The target is a PAS domain-containing protein from Alcaligenaceae: MHSTIDTRMLNIAQEAALHGIGPMSLGEALTAALILNRCDWLRERGYSIAEALDRIGPEWTARLREVERQFYDDVTQARLRFTFEILPHPADSGCFTLRLLEGGQEVGGGQFSTHGKVTRFTDEQSAYDEALATGRSWLVAKQAAVFPELSQ

We start from an antibody Fv, its heavy chain (HC) and light chain (LC) each numbered sequentially: VH: EVQLVQSGAEVKKPGESLKISCKGSGYTFTKFAIGWVRQMPGKGLEWMGYIAPKHLTARYSEKFKVQVTISADKSISTAYLQWSSLKASDTAMYYCARFMQVTKYGVDKEVWGQGTLVTVSS VL: DIVMTQTPLSLSVTPGQPASISCRSSQSLLYFDGENLLHWYLQKPGQSPQLLIYEASNRASGVPDRFSGSGSGTDFTLKISRVEAEDVGVYYCMQKLEFPWTFGQGTKVEIK

This is the structural model for those sequences.
């Protein structure tokens, strides 16, 4: 169960992870920096960890660990929405279908084949390897884009 | 001295595209977010959105989310506001602003551009 | 969205006399650490807005001490102790607690 403090702190963390701390007040910026473990953000405002803890006060400080845990659980769940799969054709060993999935729904992909019209791979392994590389590249990009300020 | 200099006034017809600019100088461009404000003729001020130039991530007011694109080019310290298809209702003054930051050492002040008047008429 | 309501919408002031502008928000702007995320702006005729007061009561750099802000929670006031000719323009309050940040309707201050 989230308190009003926890809800506000989670919103601050989410905003900071999406958009940074640039427009935030001092109290908001220090809170975000402490939740997200961004010592660089503390330095931008001139605060040490101890000074930042003192500035946000004991009531918010007491909630930092639980809010941090909940925030990163939320990040993990948001990122798990993105998956991909590679399906071999049952009767054609040189053809693979890449399916890109968001929340279980196909949103993209393509065919990777030794028989391709536009791109034709020299062998089955090369077709599979390119499908895999494409899927992995898409996945990394999508997961990073969920919270851009977390990707360093 | 910190300055934001905006591109000049524009007169356009409905359906045309437009990109106006806001160039920052006198500070480290990537340390501060840049926001855009609309002022329709005879009306008050409205925040449209802002951009964090370090990662080029933009945030939009829901009212403006599909109407404009906010972007930046950090190599030339410039933020942009762009329409793909202008409407007569886009006639307004548009301001950019660098947000203030409060630090232990003091306050980095808020700075506004001079404004860009956009007129869209048949 | 948080609604900001200013009163009056227009104010005619004899030079040297005080002026007072009210701003009311539809919800509290008090952040837990004691900050009120309410700002005051002046837009002089033909000029860009300029920040006057940040976080309810702090004067921005270069702002004369005849300007003061007060209030907390939902009710805020900007006071000008002695209005000067250069103070003419439209005054806005603005909340920065919740995006989209919103301005009041503006208060036009004129010299009489």
């Amino acid at each position: 169960m989230h308190s009003t403090i926890d809800t506000r702190m989670l919103n601050i963390a989410q905003e900071a992870a999406l958009h940074g701390i640039g427009p935030m007040s001092l109290g908001e910026a220090l809170t975000a920096a402490l939740i997200l473990n961004r010592c660089d953000w503390l330095r931008e405002r001139g605060y040490s960890i101890a000074e930042a803890l003192d500035r946000i006060g004991p009531e918010w400080t007491a909630r930092l660990r639980e809010v941090e845990r909940q925030f990163y659980d939320d990040v993990t769940q948001a990122r798990l929405r993105f998956t991909f799969e590679i399906l071999p054709h049952p009767a054609d060993s040189g053809c693979f279908t890449l399916r890109l999935l968001e929340g279980g729904q196909e949103v993209g992909g393509g065919q990777f084949s030794t028989h391709g019209k536009v791109t034709r791979f020299t062998d089955e392994q090369s077709a599979y390897d390119e499908a895999l590389a494409t899927g992995r590249s898409w996945l990394v990009a999508k997961q990073a884009a969920v919270f851009p300020e977390l990707s360093q | 001295e910190v300055q934001l200099v905006q591109s000049g006034a524009e007169v356009k017809k409905p359906g045309e595209s437009l990109k106006i600019s806001c160039k920052g100088s006198g500070y480290t461009f990537t340390k501060f977010a840049i926001g855009w404000v609309r002022q329709m003729p005879g009306k008050g001020l409205e925040w449209m959105g802002y951009i964090a130039p370090k990662h080029l991530t933009a945030r939009y007011s829901e009212k403006f989310k599909v109407q404009v694109t906010i972007s930046a080019d950090k190599s030339i310290s410039t933020a942009y506001l762009q329409w793909s298809s202008l409407k007569a209702s886009d006639t307004a003054m548009y301001y950019c602003a660098r947000f203030m930051q409060v630090t232990k050492y003091g306050v980095d002040k808020e700075v506004w551009g001079q404004g860009t008047l956009v007129t869209v008429s048949s | 969205d948080i609604v900001m309501t200013q009163t009056p919408l227009s104010l005619s002031v004899t030079p040297g006399q005080p002026a007072s502008i009210s701003c009311r928000s539809s919800q509290s702007l008090l952040y837990f650490d004691g900050e009120n995320l309410l700002h005051w702006y002046l837009q002089k005729p033909g000029q860009s807005p300029q920040l006057l007061i940040y976080e309810a009561s702090n004067r921005a750099s270069g702002v004369p001490d005849r300007f003061s802000g007060s209030g907390s929670g939902t009710d805020f006031t900007l006071k000008i102790s002695r209005v000067e000719a250069e103070d003419v323009g439209v005054y806005y309050c603005m909340q920065k607690l919740e995006f989209p940040w919103t301005f009041g309707q503006g208060t036009k201050v004129e010299i009489k």

Every structure and effect here comes from comparing predicted complexes, and none is measured.

We begin with HC A52L/Y105V, which, modelled with the target, seems a far weaker binder, so we keep the starting sequence. There, HC Ala52 grazes the target's His19 and HC Tyr105 rests on its Gly46. The mutant cannot be placed reliably. Leucine may crowd His19, but we cannot separate the two substitutions.

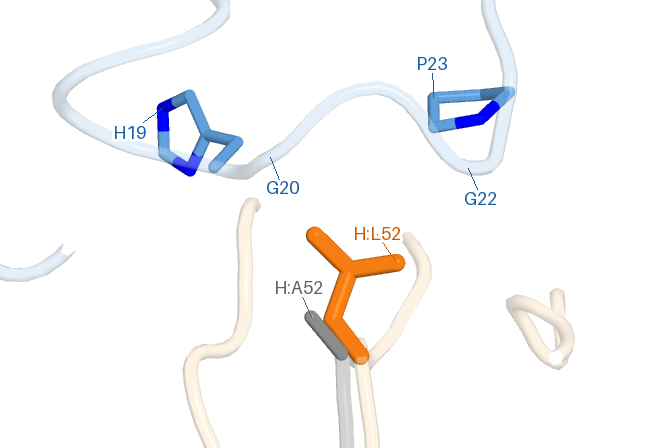
HC A52L, with the old side chain gray, the new one orange, and target His19, Gly20, Gly22 and Pro23 blue. These views use one predicted model apiece and draw its polar contacts as dashes; the text follows the consensus of the predictions, so the two can differ.

HC Y105N/LC Y31S seems to help predicted binding and becomes the parent sequence. HC Asn105 lets go of target Gly46. LC Tyr31 lay against the target's Ile12, Gly27, Glu28 and Trp60 and hydrogen-bonded to its Thr31, whereas serine only brushes its Arg8. LC Asp33 and Leu37 now settle against target Arg55 and Ser25, although LC Glu35 loses its bonds to both. Perhaps shedding bulk lets the loops seat better.

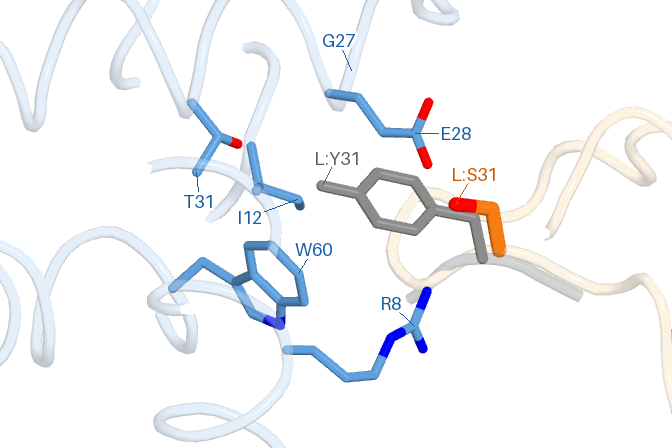
LC Y31S with target Arg8, Ile12, Gly27, Glu28, Thr31 and Trp60.

With LC S31T, the binder likely ranks alongside the parent sequence, so serine stays. Either small hydroxyl side chain just reaches target Arg8. LC Phe32 shifts toward target Thr4 and Ile5, and LC Glu35 regains its salt bridge, with no apparent net benefit.

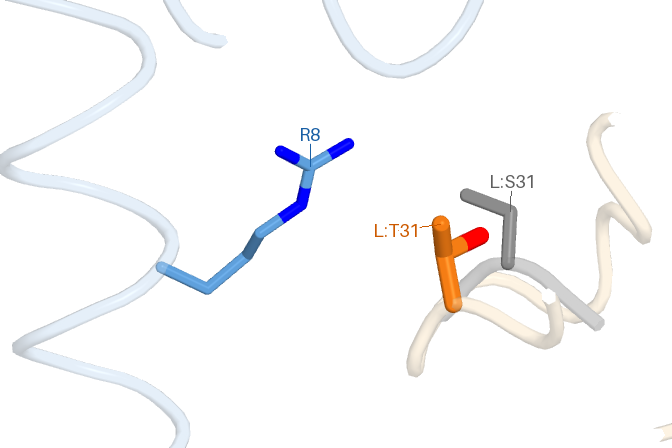
LC S31T beside target Arg8.

Due to HC Q101D/LC F32D, the predicted interaction is severely undermined, and we drop the pair. HC Gln101 had leaned on target Arg45, and LC Phe32 on target Gly27, Ile56 and Trp60. We get no trustworthy structure for the mutant. A carboxylate plausibly suits that hydrophobic patch poorly, though either substitution could be responsible.

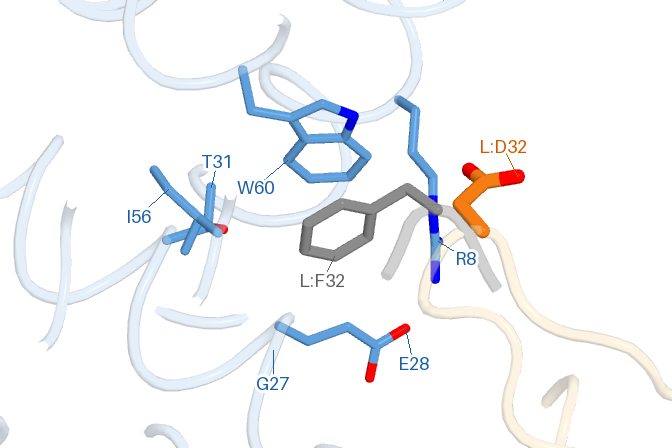
LC F32D with target residues including Gly27, Ile56 and Trp60.

When LC F32R is introduced into the parent sequence, predicted binding declines, so we keep phenylalanine. Arginine still meets the target's Trp60 and reaches its Arg8, but gives up its Gly27 and Ile56. New polar contacts form elsewhere, yet they apparently cannot make up for losing an aromatic ring from this nonpolar surface.

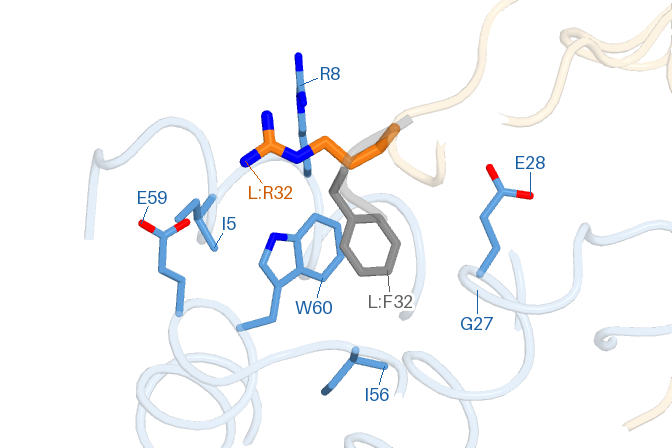
LC F32R with target residues including Arg8, Gly27, Ile56 and Trp60.

The LC D33S/K96F mutant is modelled as a much weaker binder and is set aside. LC Asp33 formed a salt bridge with target Arg55, while serine merely skims target Ser25, Gly27 and Glu28. LC Phe96 sits on target Pro23, as the lysine did. The lost charge pair is the natural suspect, but this mutant does not isolate it.

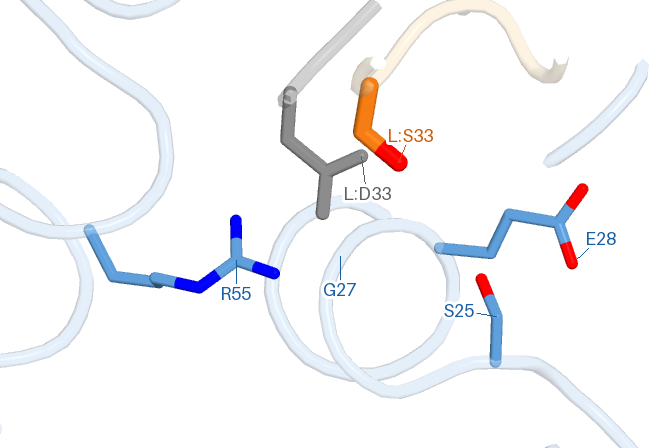
LC D33S with target Ser25, Gly27, Glu28 and Arg55.

HC F99I appears to help binding in the prediction, and we carry it forward. Phenylalanine pressed on target Pro23, while isoleucine only grazes that residue and neighbouring Gly22. Some contacts go, but HC Ala33 now meets Pro23, HC His55 meets target Pro148, and HC Lys54 pairs with target Glu149. The smaller side chain may let nearby loops close in.

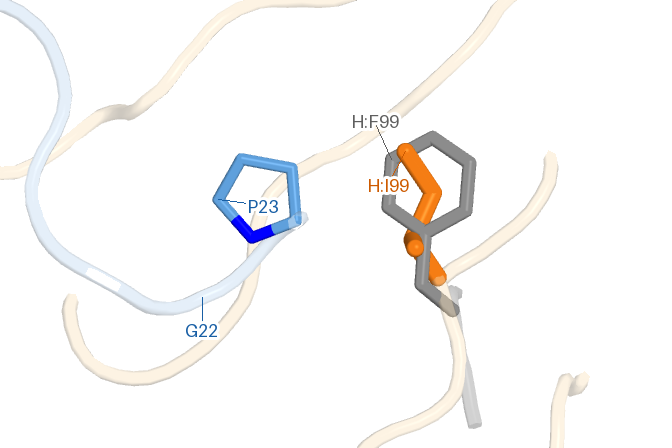
HC F99I beside target Gly22 and Pro23.

With HC L56A/T103S, the binder is predicted to rank above the parent sequence, and replaces it. Neither leucine nor alanine at HC 56 holds a steady contact, and HC Ser103 lies against target Arg45 just as threonine did. HC His55 even loses a hydrogen bond to target Glu149. The contacts do not explain this gain.

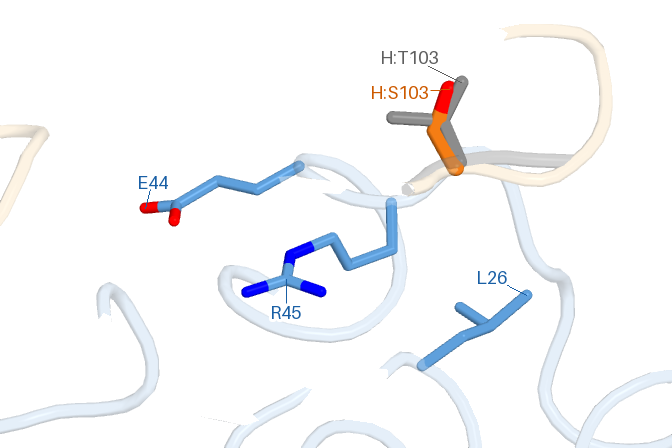
HC T103S with target Leu26, Glu44 and Arg45.

HC K54L/LC L37Q leaves the computed interaction essentially undisturbed, and is not kept. HC Lys54 sat near both the target's Glu149 and its Arg38, so leucine removes an attraction and a repulsion, which may cancel. LC Gln37 touches target Ser25 more lightly than leucine did, and LC Glu35 loses a salt bridge to target Arg55.

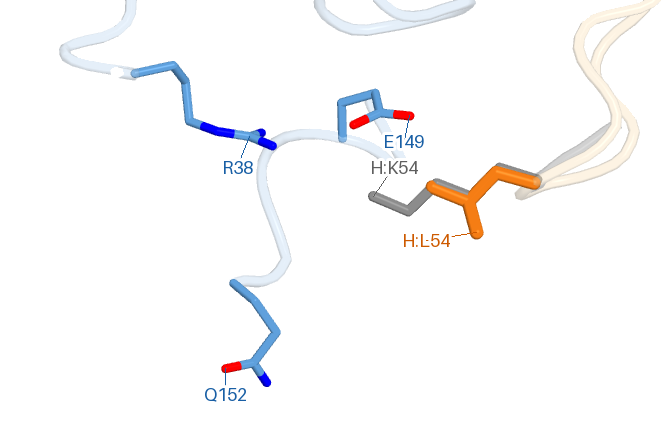
HC K54L with target Arg38, Glu149 and Gln152.

When we introduce HC T57Q/R59H, expected binding declines, and the parent sequence stands. HC Thr57 hydrogen-bonded to the target's His19 and Leu18 backbone, whereas the longer glutamine rests on target Pro148 instead. HC His59, shorter than arginine and mostly neutral, loses the salt bridge to target Glu15. Either loss could loosen the hold on this helix.

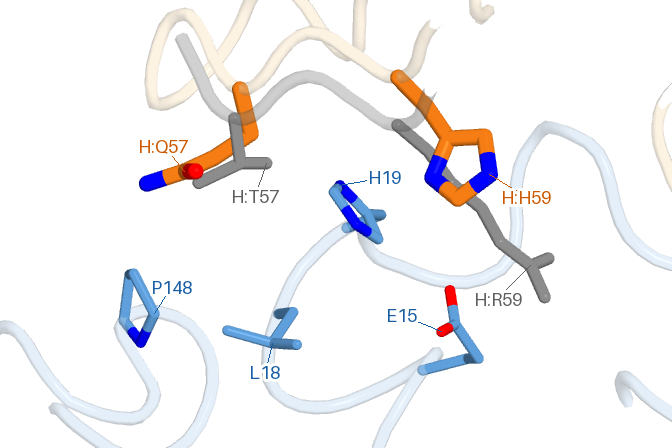
HC T57Q/R59H with target Glu15, Leu18, His19 and Pro148.

The HC M100L mutant, modelled in the complex, seems no different as a binder, so methionine stays. Both side chains scarcely reach target Gly22, which suggests that this conservative swap has little to disturb.

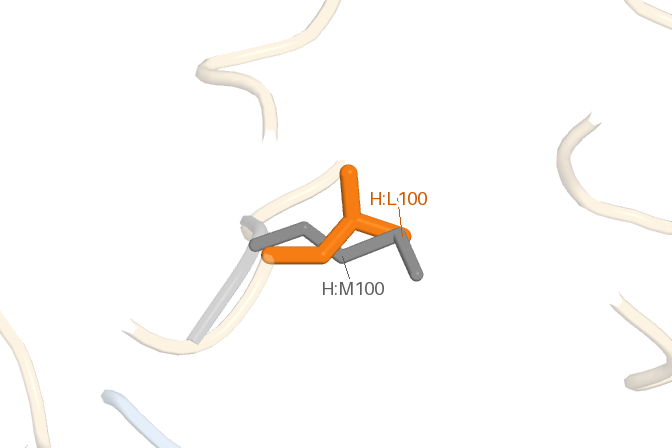
HC M100L, with no target residue near enough to draw.

HC S103G seems not to matter for predicted binding, and we keep serine. Its packing against target Arg45 gives way to glancing contacts with target Leu26, Arg45 and Tyr47. The serine side chain probably contributes little.

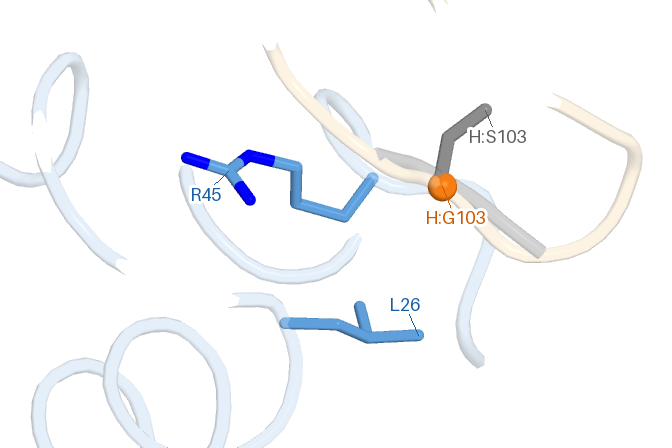
HC S103G beside target Leu26 and Arg45.

With LC L97R, the binder is expected to rank level with the parent sequence, which we retain. Leucine hardly touched target Glu28. Arginine brings a positive charge near target Arg8, and LC Asp33 slips off target Gly27. Perhaps a flexible side chain at the rim can tolerate that repulsion.

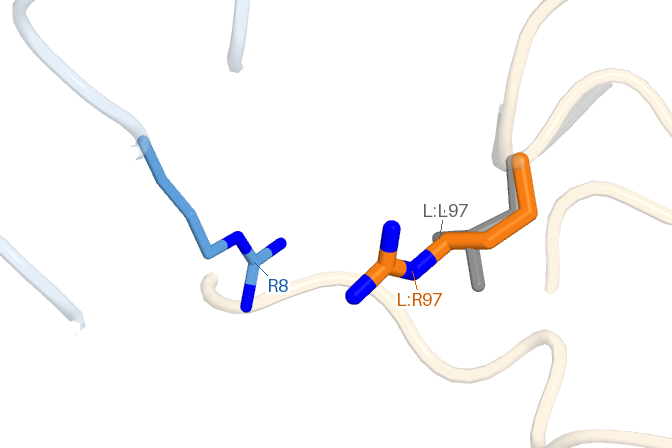
LC L97R beside target Arg8.

HC A33W undermines the modelled interaction, so alanine stays. Alanine touched only target Pro23, while tryptophan also covers target His19, Gly20 and Gly22. However, HC Tyr50, Thr57 and Arg59 lose their packing on target His19, Leu18 and Glu15, respectively. The large ring seems to gain its contacts by displacing its neighbours.

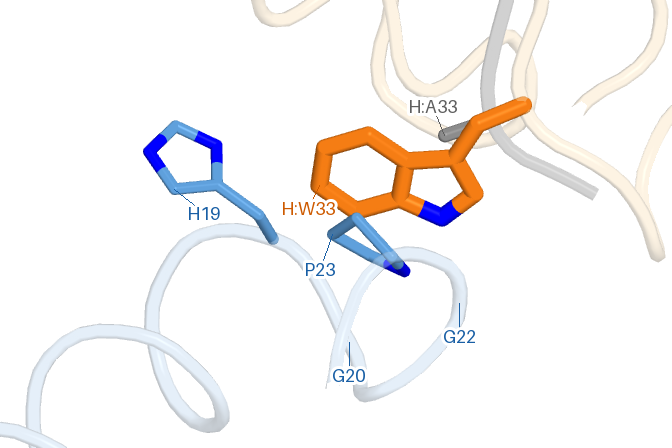
HC A33W with target His19, Gly20, Gly22 and Pro23.

When LC F32L/D33R goes into the parent sequence, predicted binding falls sharply, and we discard the pair. LC Leu32 keeps target Trp60 but trades the target's Gly27 and Ile56 for its Arg8. LC Arg33 moves onto that patch and hydrogen-bonds to the target backbone, yet the salt bridge with target Arg55 becomes a meeting of like charges. The charge reversal and the lost ring may both contribute.

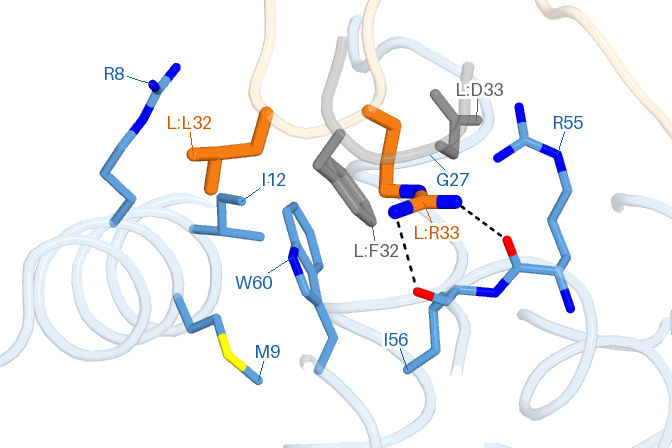
LC F32L/D33R with target residues including Arg8, Gly27, Arg55, Ile56 and Trp60.

The best design overall carries HC L56A/F99I/T103S/Y105N and LC Y31S, and is predicted to bind far better than the start: VH: EVQLVQSGAEVKKPGESLKISCKGSGYTFTKFAIGWVRQMPGKGLEWMGYIAPKHATARYSEKFKVQVTISADKSISTAYLQWSSLKASDTAMYYCARIMQVSKNGVDKEVWGQGTLVTVSS VL: DIVMTQTPLSLSVTPGQPASISCRSSQSLLSFDGENLLHWYLQKPGQSPQLLIYEASNRASGVPDRFSGSGSGTDFTLKISRVEAEDVGVYYCMQKLEFPWTFGQGTKVEIK

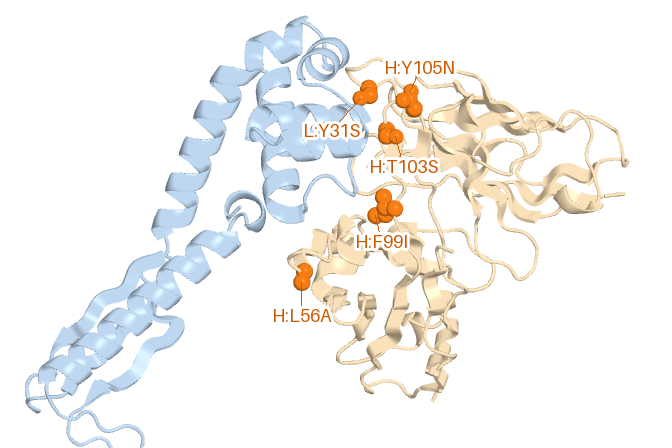
The whole final complex, with the target pale blue, the binder pale orange and side chains that differ from the start as orange spheres.

So what does this target want? On the light chain, the predictions favor an aromatic ring at LC 32 against target Gly27, Ile56 and Trp60, and an acid at LC 33 facing target Arg55, with LC Glu35 alongside. On the heavy chain, they favor a short hydrogen-bonding residue at HC 57 together with a long positive one at HC 59, along the target helix bearing Glu15, Leu18 and His19.

Around target Pro23, the modelled interface uses a small HC Ala33 beside the rings of HC Tyr50 and LC Trp101, and prefers isoleucine to phenylalanine at HC 99. HC residues 101 to 104 run along target Arg45, and HC Lys104 pairs with target Glu51, although that lysine and those two rings are never varied here.

The predictions argue against charge at LC 32, against mutants that remove the acid at LC 33, and against extra bulk near target His19 and Pro23. They often favor a smaller side chain, apparently because it leaves its neighbours room to make their contacts.